The target is ribosomal RNA small subunit methyltransferase G from Helicobacter.

Target sequence: MNLSTLAPYIDKNLDLQTIKQNLNLYTTILLEWNQTHNLTGAQSAQDIQKNIIDSLYPLCFLRDFELCLDVGSGAGFPAIALAIAKPKQEFILSEPRAKRAAFLLFVKQKLKLHNIHIEKKSIQEIHTKADLITSRAVMPTSKLLHLCSKNLTHNGYYLLYKGELSATLPNNLKSQIFKRDERIYLYIKGEI

Starting nanobody, numbered sequentially along the chain: QVQLQESGGGLVQPGGSLRLSCAASGSTFSIDIMGWYRQPPGKQREWVATILRSGTIYYADSVKGRFAISRDNAKNTVYLQMNDLKPEDTAVYYCNALSSGRRSWGQGTQVTVSS

Modelled complex:
């Protein structure tokens, strides 16, 4: 896996070799589980590694955070990749579906990622306040912001991974749009 | 600002038990993650156990089946029941909390397991 363009943003006080090893092990585990459980549309190690790089790209522009709440974590994009790269920050993964939650827990245990915490709950059932909320779910932006407004700290941000620009961006919130290849990143400051 | 105070440490014989407490105080707060870490003599601090506000619990492999973490959300207090203590459990035990995106550490409480 090539992390060369991201290395300056990952390797502040971190062991890049350990990060690469954990990302490769995550890839292997996901390939194995996907053969019988259809967790992701990705069909090769290369596809999964592309999704990992897409997940990590926001490290180039993210402000500092202590707690990330990931909504609809699924097969673990972006949260597992981010948590491997940011081992000192805490991640709560909201995933109500049992098989997907079991997969995420298995990854946590195999990689010994004590900074990842899986909640087998929908976001409506979670009362955590986080300074970063991430999602790659297909949910419309306006719906996600409505569901998660109670979960964002003062000065917190949303980071949304999109395949296309949503026409429903909030007019009253400061927003930035970042692009890499076909991925769009919506970086939205919560209400003050 | 959340302040954490550990208590309940001491000297215990191998096979004995101790119960640690960590009380959170300060401004009005909601604590999302609480946990215990320990620093054995001459070694780096290591993770022991985590409990989420929801009651979800994780343990380090070295303490599973012997230690039990719990929390009282009304008192904003986390407990660590330590059973079947071994000399290798000797360490300074630190409480950790994450509240509204801010991390806090306690000052530590000494646990010594020796005959």
């Amino acid at each position: 896996m090539n992390l060369s363009t991201l290395a300056p943003y990952i390797d502040k006080n971190l062991d890049l070799q350990t990060i690469k090893q954990n990302l490769n092990l995550y890839t292997t585990i996901l390939l194995e589980w996907n053969q019988t459980h259809n967790l992701t549309g990705a069909q090769s190690a290369q596809d999964i590694q592309k999704n990992i790089i897409d997940s990590l790209y926001p490290l180039c522009f993210l402000r500092d955070f202590e707690l990330c709440l990931d909504v609809g974590s699924g097969a673990g994009f972006p949260a597992i990749a981010l948590a491997i790269a940011k081992p000192k920050q805490e991640f709560i993964l909201s995933e109500p579906r049992a098989k997907r939650a079991a997969f995420l827990l298995f990854v946590k245990q195999k990689l010994k990622l004590h900074n990842i915490h899986i909640e087998k709950k929908s976001i409506q059932e979670i009362h955590t306040k986080a300074d970063l909320i991430t999602s790659r779910a297909v949910m419309p932006t306006s719906k996600l912001l409505h569901l998660c407004s109670k979960n964002l700290t003062h000065n917190g941000y949303y980071l949304l991974y999109k395949g296309e620009l949503s026409a429903t961006l909030p007019n009253n919130l400061k927003s930035q749009i970042f692009k890499r290849d076909e991925r769009i990143y919506l970086y939205i400051k919560g209400e003050i | 600002q959340v302040q954490l105070q550990e208590s309940g440490g001491g000297l215990v014989q191998p096979g004995g038990s101790l119960r640690l407490s960590c009380a959170a105080s300060g401004s009005t707060f909601s604590i999302d993650i609480m946990g215990w870490y320990r620093q054995p003599p001459g070694k780096q601090r290591e993770w022991v156990a985590t409990i989420l506000r929801s009651g979800t619990i994780y343990y380090a492999d070295s303490v599973k089946g012997r230690f039990a973490i719990s929390r009282d959300n009304a008192k904003n207090t986390v407990y660590l029941q330590m059973n079947d203590l071994k000399p290798e459990d000797t360490a300074v035990y630190y409480c950790n909390a994450l509240s509204s995106g801010r991390r806090s550490w306690g000052q530590g409480t000494q646990v010594t397991v020796s005959s």

All structures and effects on binding described here were computed, and none has been tested by experiment.

The first round changed T to I at position 28, in the binder's CDR1, and the variant came out ahead of the starting design in the prediction. Neither side chain made a lasting contact with the target. Elsewhere, the binder's R53 came to rest against H127 in a target loop. The isoleucine may have acted indirectly, through the way the binding loops sat, but the contacts did not establish this. I28 was carried forward.

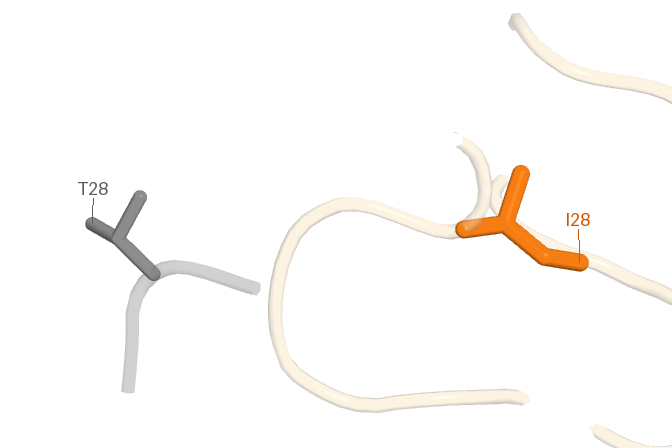
T to I at position 28, with the old binder laid onto the new pose, in the close-up colours of gray for the old side chain, orange for the new and blue for target residues, none of which is near enough to draw here. The close-ups each come from a single predicted structure, whose polar contacts are dashed; the text goes by what most predictions agree on, which may be fewer bonds.

Changing L to Y at position 98, in CDR3, made the modelled interface deteriorate sharply. The leucine had lain against L67 and E90, both on target strands. Tyrosine kept L67, reached E66 and formed a hydrogen bond to D131, but gave up E90. The new bond was evidently not enough, perhaps because a large aromatic ring fitted poorly at this spot. Leucine stayed.

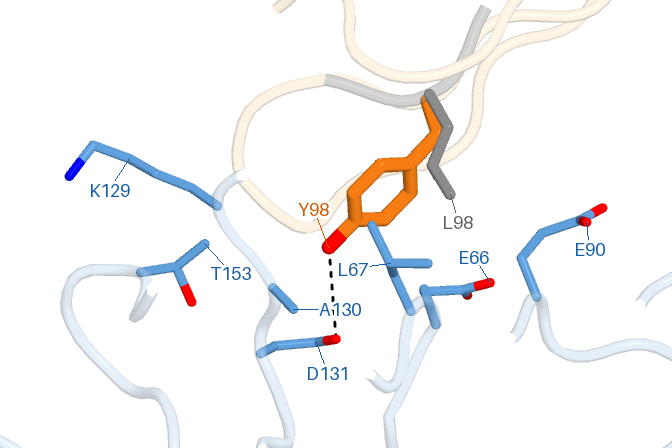
L to Y at position 98, among target residues including E66, L67, E90 and D131.

With R to N at position 103, also in CDR3, the design scored far below the current lead. The arginine had leaned on the target's E90 and formed a salt bridge with it. With asparagine, the binder could no longer be placed reliably on the target. A short, neutral amide has neither the reach nor the charge to make that salt bridge, which probably accounted for the loss.

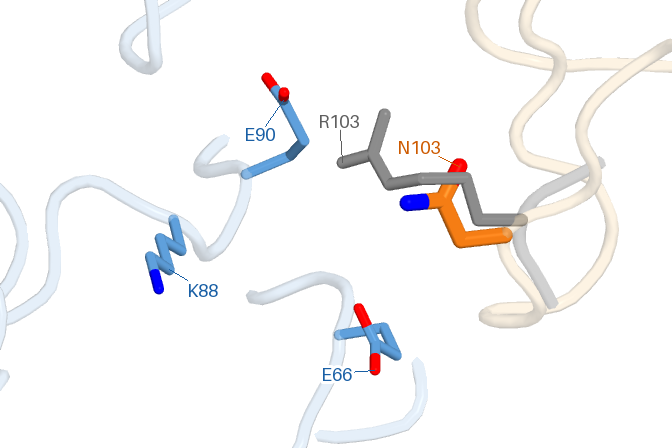
R to N at position 103, with the target's E66, K88 and E90.

The next round, L to R at position 52 in CDR2, was predicted to be strongly deleterious. Leucine had covered H117 and E119, which lie on the same face of a target strand. An arginine might seem a natural partner for that glutamate, yet the variant had no dependable pose. The site appeared to value a compact, nonpolar side chain more than a complementary charge.

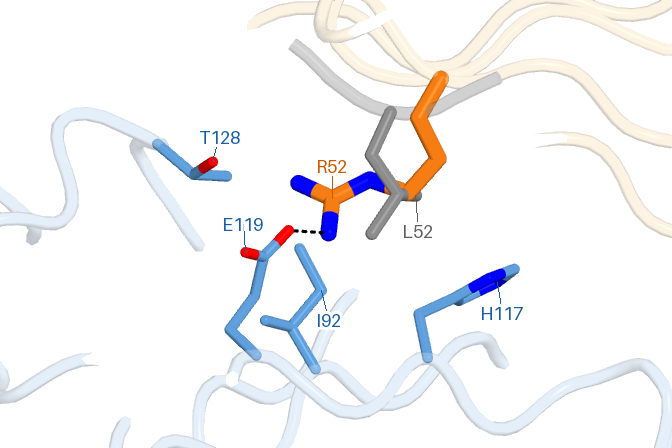
L to R at position 52, with the target's I92, H117, E119 and T128.

Back in CDR1, F to S at position 29 outperformed the current lead in silico. Neither residue touched the target consistently, and the contact gained was in CDR3, between the binder's L98 and the target's E66. Removing a bulky ring may have let the loops settle differently, although the contacts alone did not explain the gain. The design carrying I28 and S29 became the current lead.

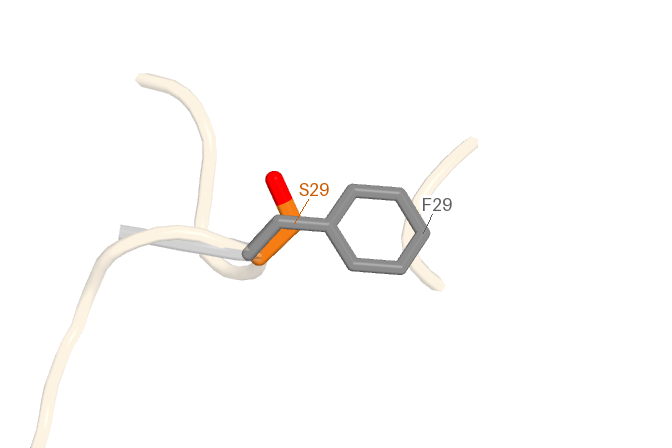
F to S at position 29, with no target residue close enough to be drawn.

When the change was L to Q at position 52, the variant fell far behind in the prediction. In place of leucine's snug fit over the target's H117 and E119, there was again no trustworthy binding arrangement. Glutamine is uncharged and much closer to leucine in size than arginine is, so polarity itself seemed to be a problem here.

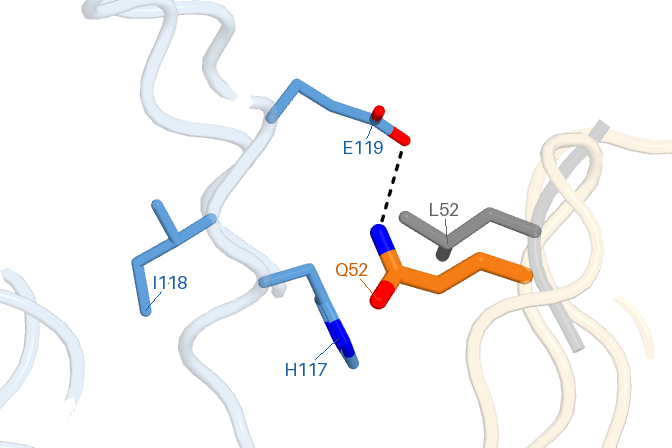
L to Q at position 52, beside the target's H117, I118 and E119.

One residue along in CDR2, R to Y at position 53 underperformed by a wide margin in silico. In the current lead, the arginine both touched the target's H127 and hydrogen-bonded to its backbone. Tyrosine preserved the touch but lost the bond. This suggested that a flexible donor able to reach the backbone mattered more than an aromatic neighbour for the histidine.

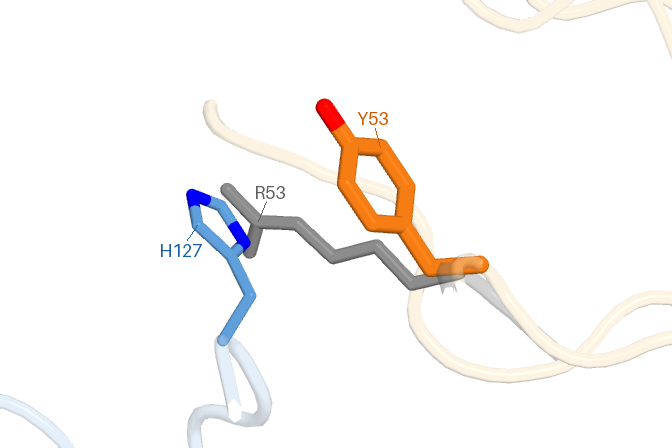
R to Y at position 53, next to the target's H127.

Changing S to N at position 100, in CDR3, was predicted to be essentially neutral. Both small polar residues only grazed the target's K129 and T153, as might be expected at the rim of an interface. The current lead kept its serine.

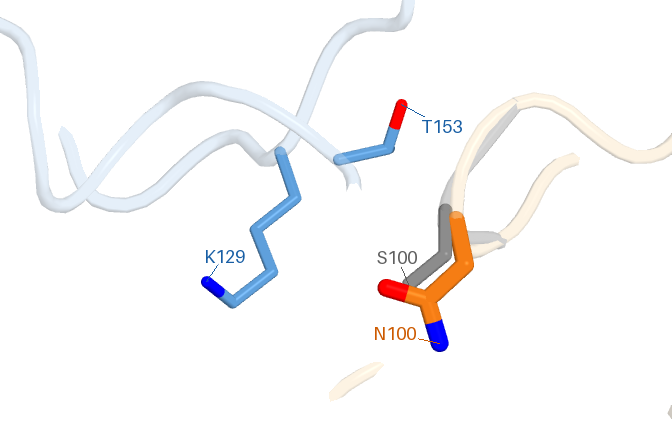
S to N at position 100, near the target's K129 and T153.

The modelled interface deteriorated greatly with R to I at position 103. By this stage the arginine formed salt bridges with both E66 and E90 of the target. Isoleucine sat against E66 and hydrogen-bonded to it through the binder's backbone, but the salt bridges disappeared, as did the contact between the binder's L98 and E66. With a polar and a nonpolar replacement both faring badly, the likeliest reading was that this acidic patch needed a long, positively charged partner.

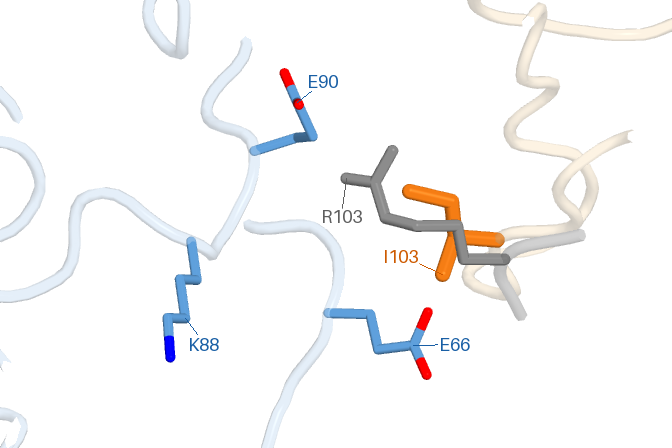
R to I at position 103, with the target's E66, K88 and E90.

A round with L to E at position 52 scored far below the current lead. The glutamate stayed against the target's H117 and added a hydrogen bond to it, but lost leucine's contact with E119, whose like charge may have repelled it. CDR1 contacts shifted too. The binder's D32 gained a hydrogen bond to T128 while losing L67 and the K129 backbone, and its I33 traded I92 for H117. Positive, neutral and negative polar residues had now all done poorly at 52, pointing to a need for hydrophobic packing.

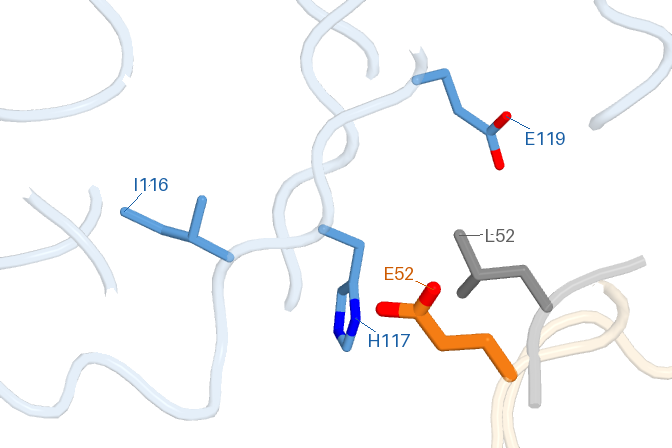
L to E at position 52, beside the target's I116, H117 and E119.

In CDR1, D to S at position 32 came out a long way behind in the prediction. The aspartate had nestled against the target's L67 and T128 and hydrogen-bonded to the backbone of K129. Serine retained only that bond. In addition, the binder's R53 lost its hold on H127, and its R103 lost the salt bridge to E66. The aspartate therefore seemed to help position the neighbouring loops, in a way the smaller serine could not.

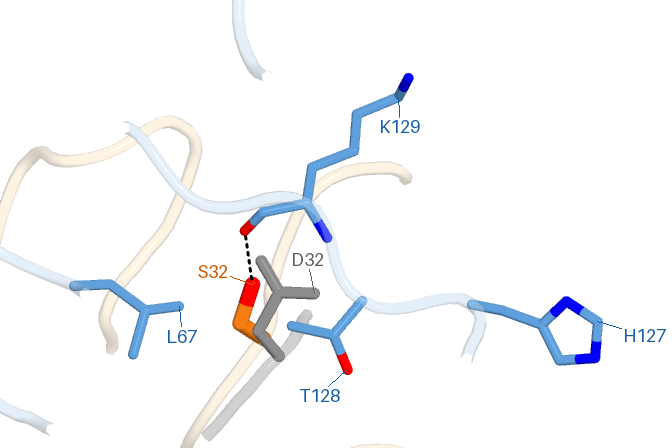
D to S at position 32, with the target's L67, H127, T128 and K129.

At the adjacent residue, I to Q at position 33 was predicted to be highly deleterious. The isoleucine had rested on E90 and I92, on a target strand, and with glutamine the pose of the complex became uncertain. Pairing the two isoleucines presumably buried hydrophobic surface that a polar amide covered less well.

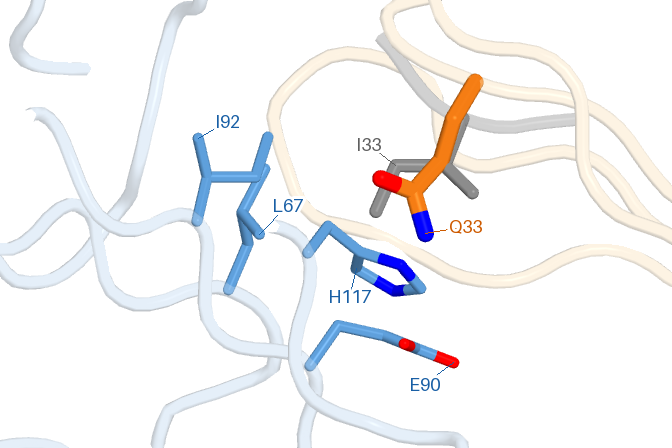
I to Q at position 33, with the variant laid onto the earlier design's pose beside the target's L67, E90, I92 and H117.

Changing G to D at position 101, in CDR3, gave a design that underperformed heavily in silico. Glycine had just brushed the target's E66, K129, D131 and T153. The aspartate pressed against D131, bringing two negative charges together, and the binder's D32 swapped its hydrogen bond to the K129 backbone for one to T128. Repulsion was the most plausible cause, though losing glycine's backbone freedom may have contributed.

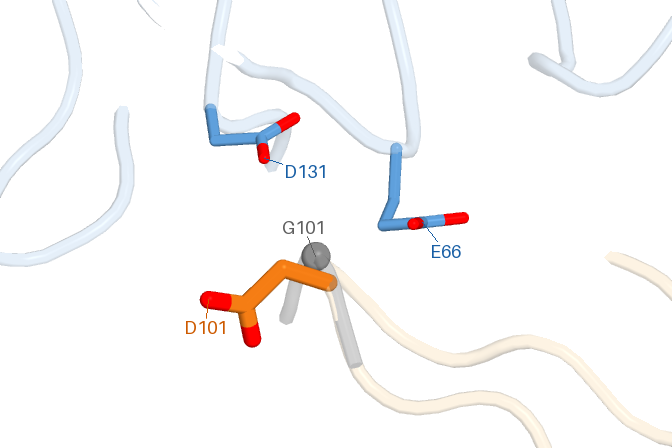
D in place of G at position 101, with the target's E66 and D131.

With D to W at position 32, the modelled interface again deteriorated severely. Tryptophan spread across the target's H127, T128 and K129 and kept the bond to the K129 backbone, but lacked aspartate's contact with L67. The binder's R53 came away from H127, and its L98 from E66. Like serine, then, tryptophan lost L67 and disrupted R53, suggesting that aspartate's particular size and charge suited the site.

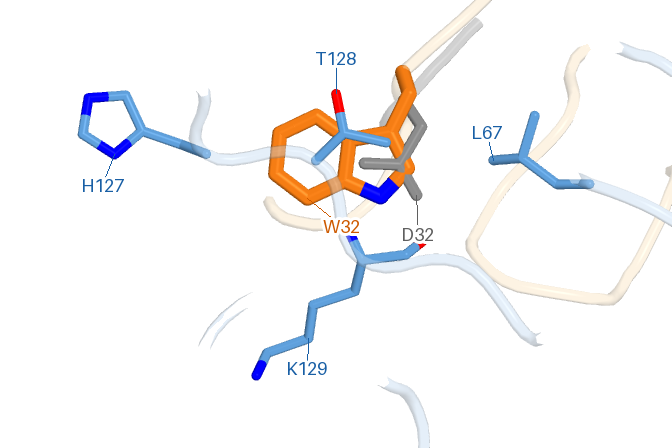
D to W at position 32, with the target's L67, H127, T128 and K129.

Changing L to V at position 98 was predicted to be beneficial. Leucine had touched the target's E66, L67 and E90, whereas valine touched only L67. The binder's R103 now also lay against E66, while its T56 lost a hydrogen bond to E119. Taken with the tyrosine result, this suggested that a smaller hydrophobic residue could keep the L67 contact while leaving the glutamates to the arginine. Valine was retained.

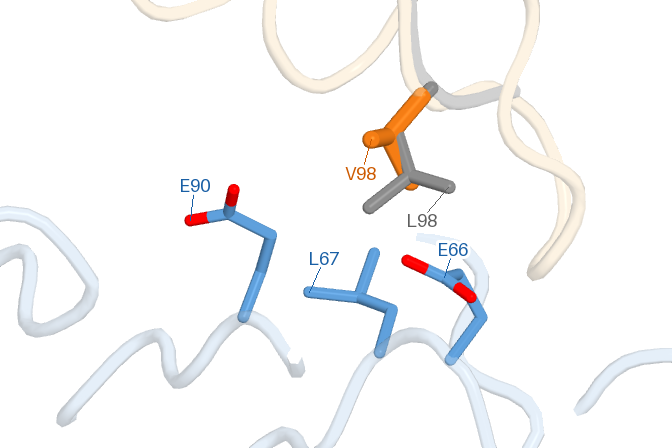
L to V at position 98, with the target's E66, L67 and E90.

The best design overall carried I28, S29 and V98. It scored far above the starting nanobody in silico, and its interface was modelled with confidence.

Final sequence: QVQLQESGGGLVQPGGSLRLSCAASGSISSIDIMGWYRQPPGKQREWVATILRSGTIYYADSVKGRFAISRDNAKNTVYLQMNDLKPEDTAVYYCNAVSSGRRSWGQGTQVTVSS

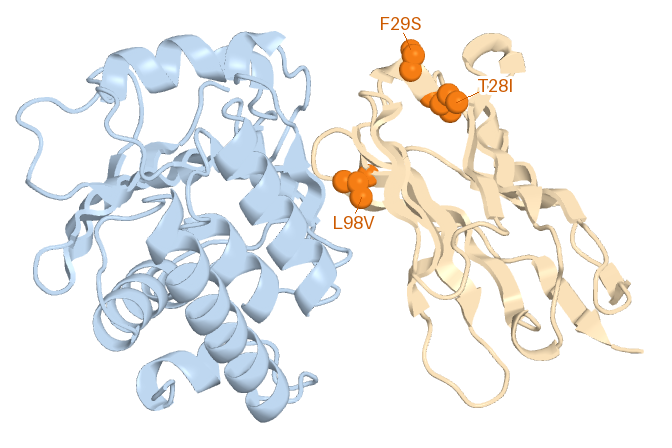
The whole final complex, with the target in pale blue, the binder in pale orange and the side chains that differ from the start as orange spheres.

For this target, the predictions favored compact hydrophobic side chains over the exposed strands: I33 on the target's E90 and I92, L52 on H117 and E119, and V98 on L67. Around them, they favored arginine at 103 for the acidic E66 and E90, arginine at 53 for the H127 backbone, and aspartate at 32 against L67 and the T128–K129 loop. Other binder residues contributed in the model but were never varied: Y37 and W47 on H114, T50 on H117, S54 bonded to E119, and Y58 on K108, H117 and the I118 backbone. Away from direct contact, isoleucine at 28 and serine at 29 were preferred for unclear reasons, and position 100 tolerated asparagine. The predictions argued against polar residues at 33 or 52, an aromatic ring at 32, 53 or 98, shrinking D32, removing the charge at 103, and placing an acid at 101 beside the target's D131.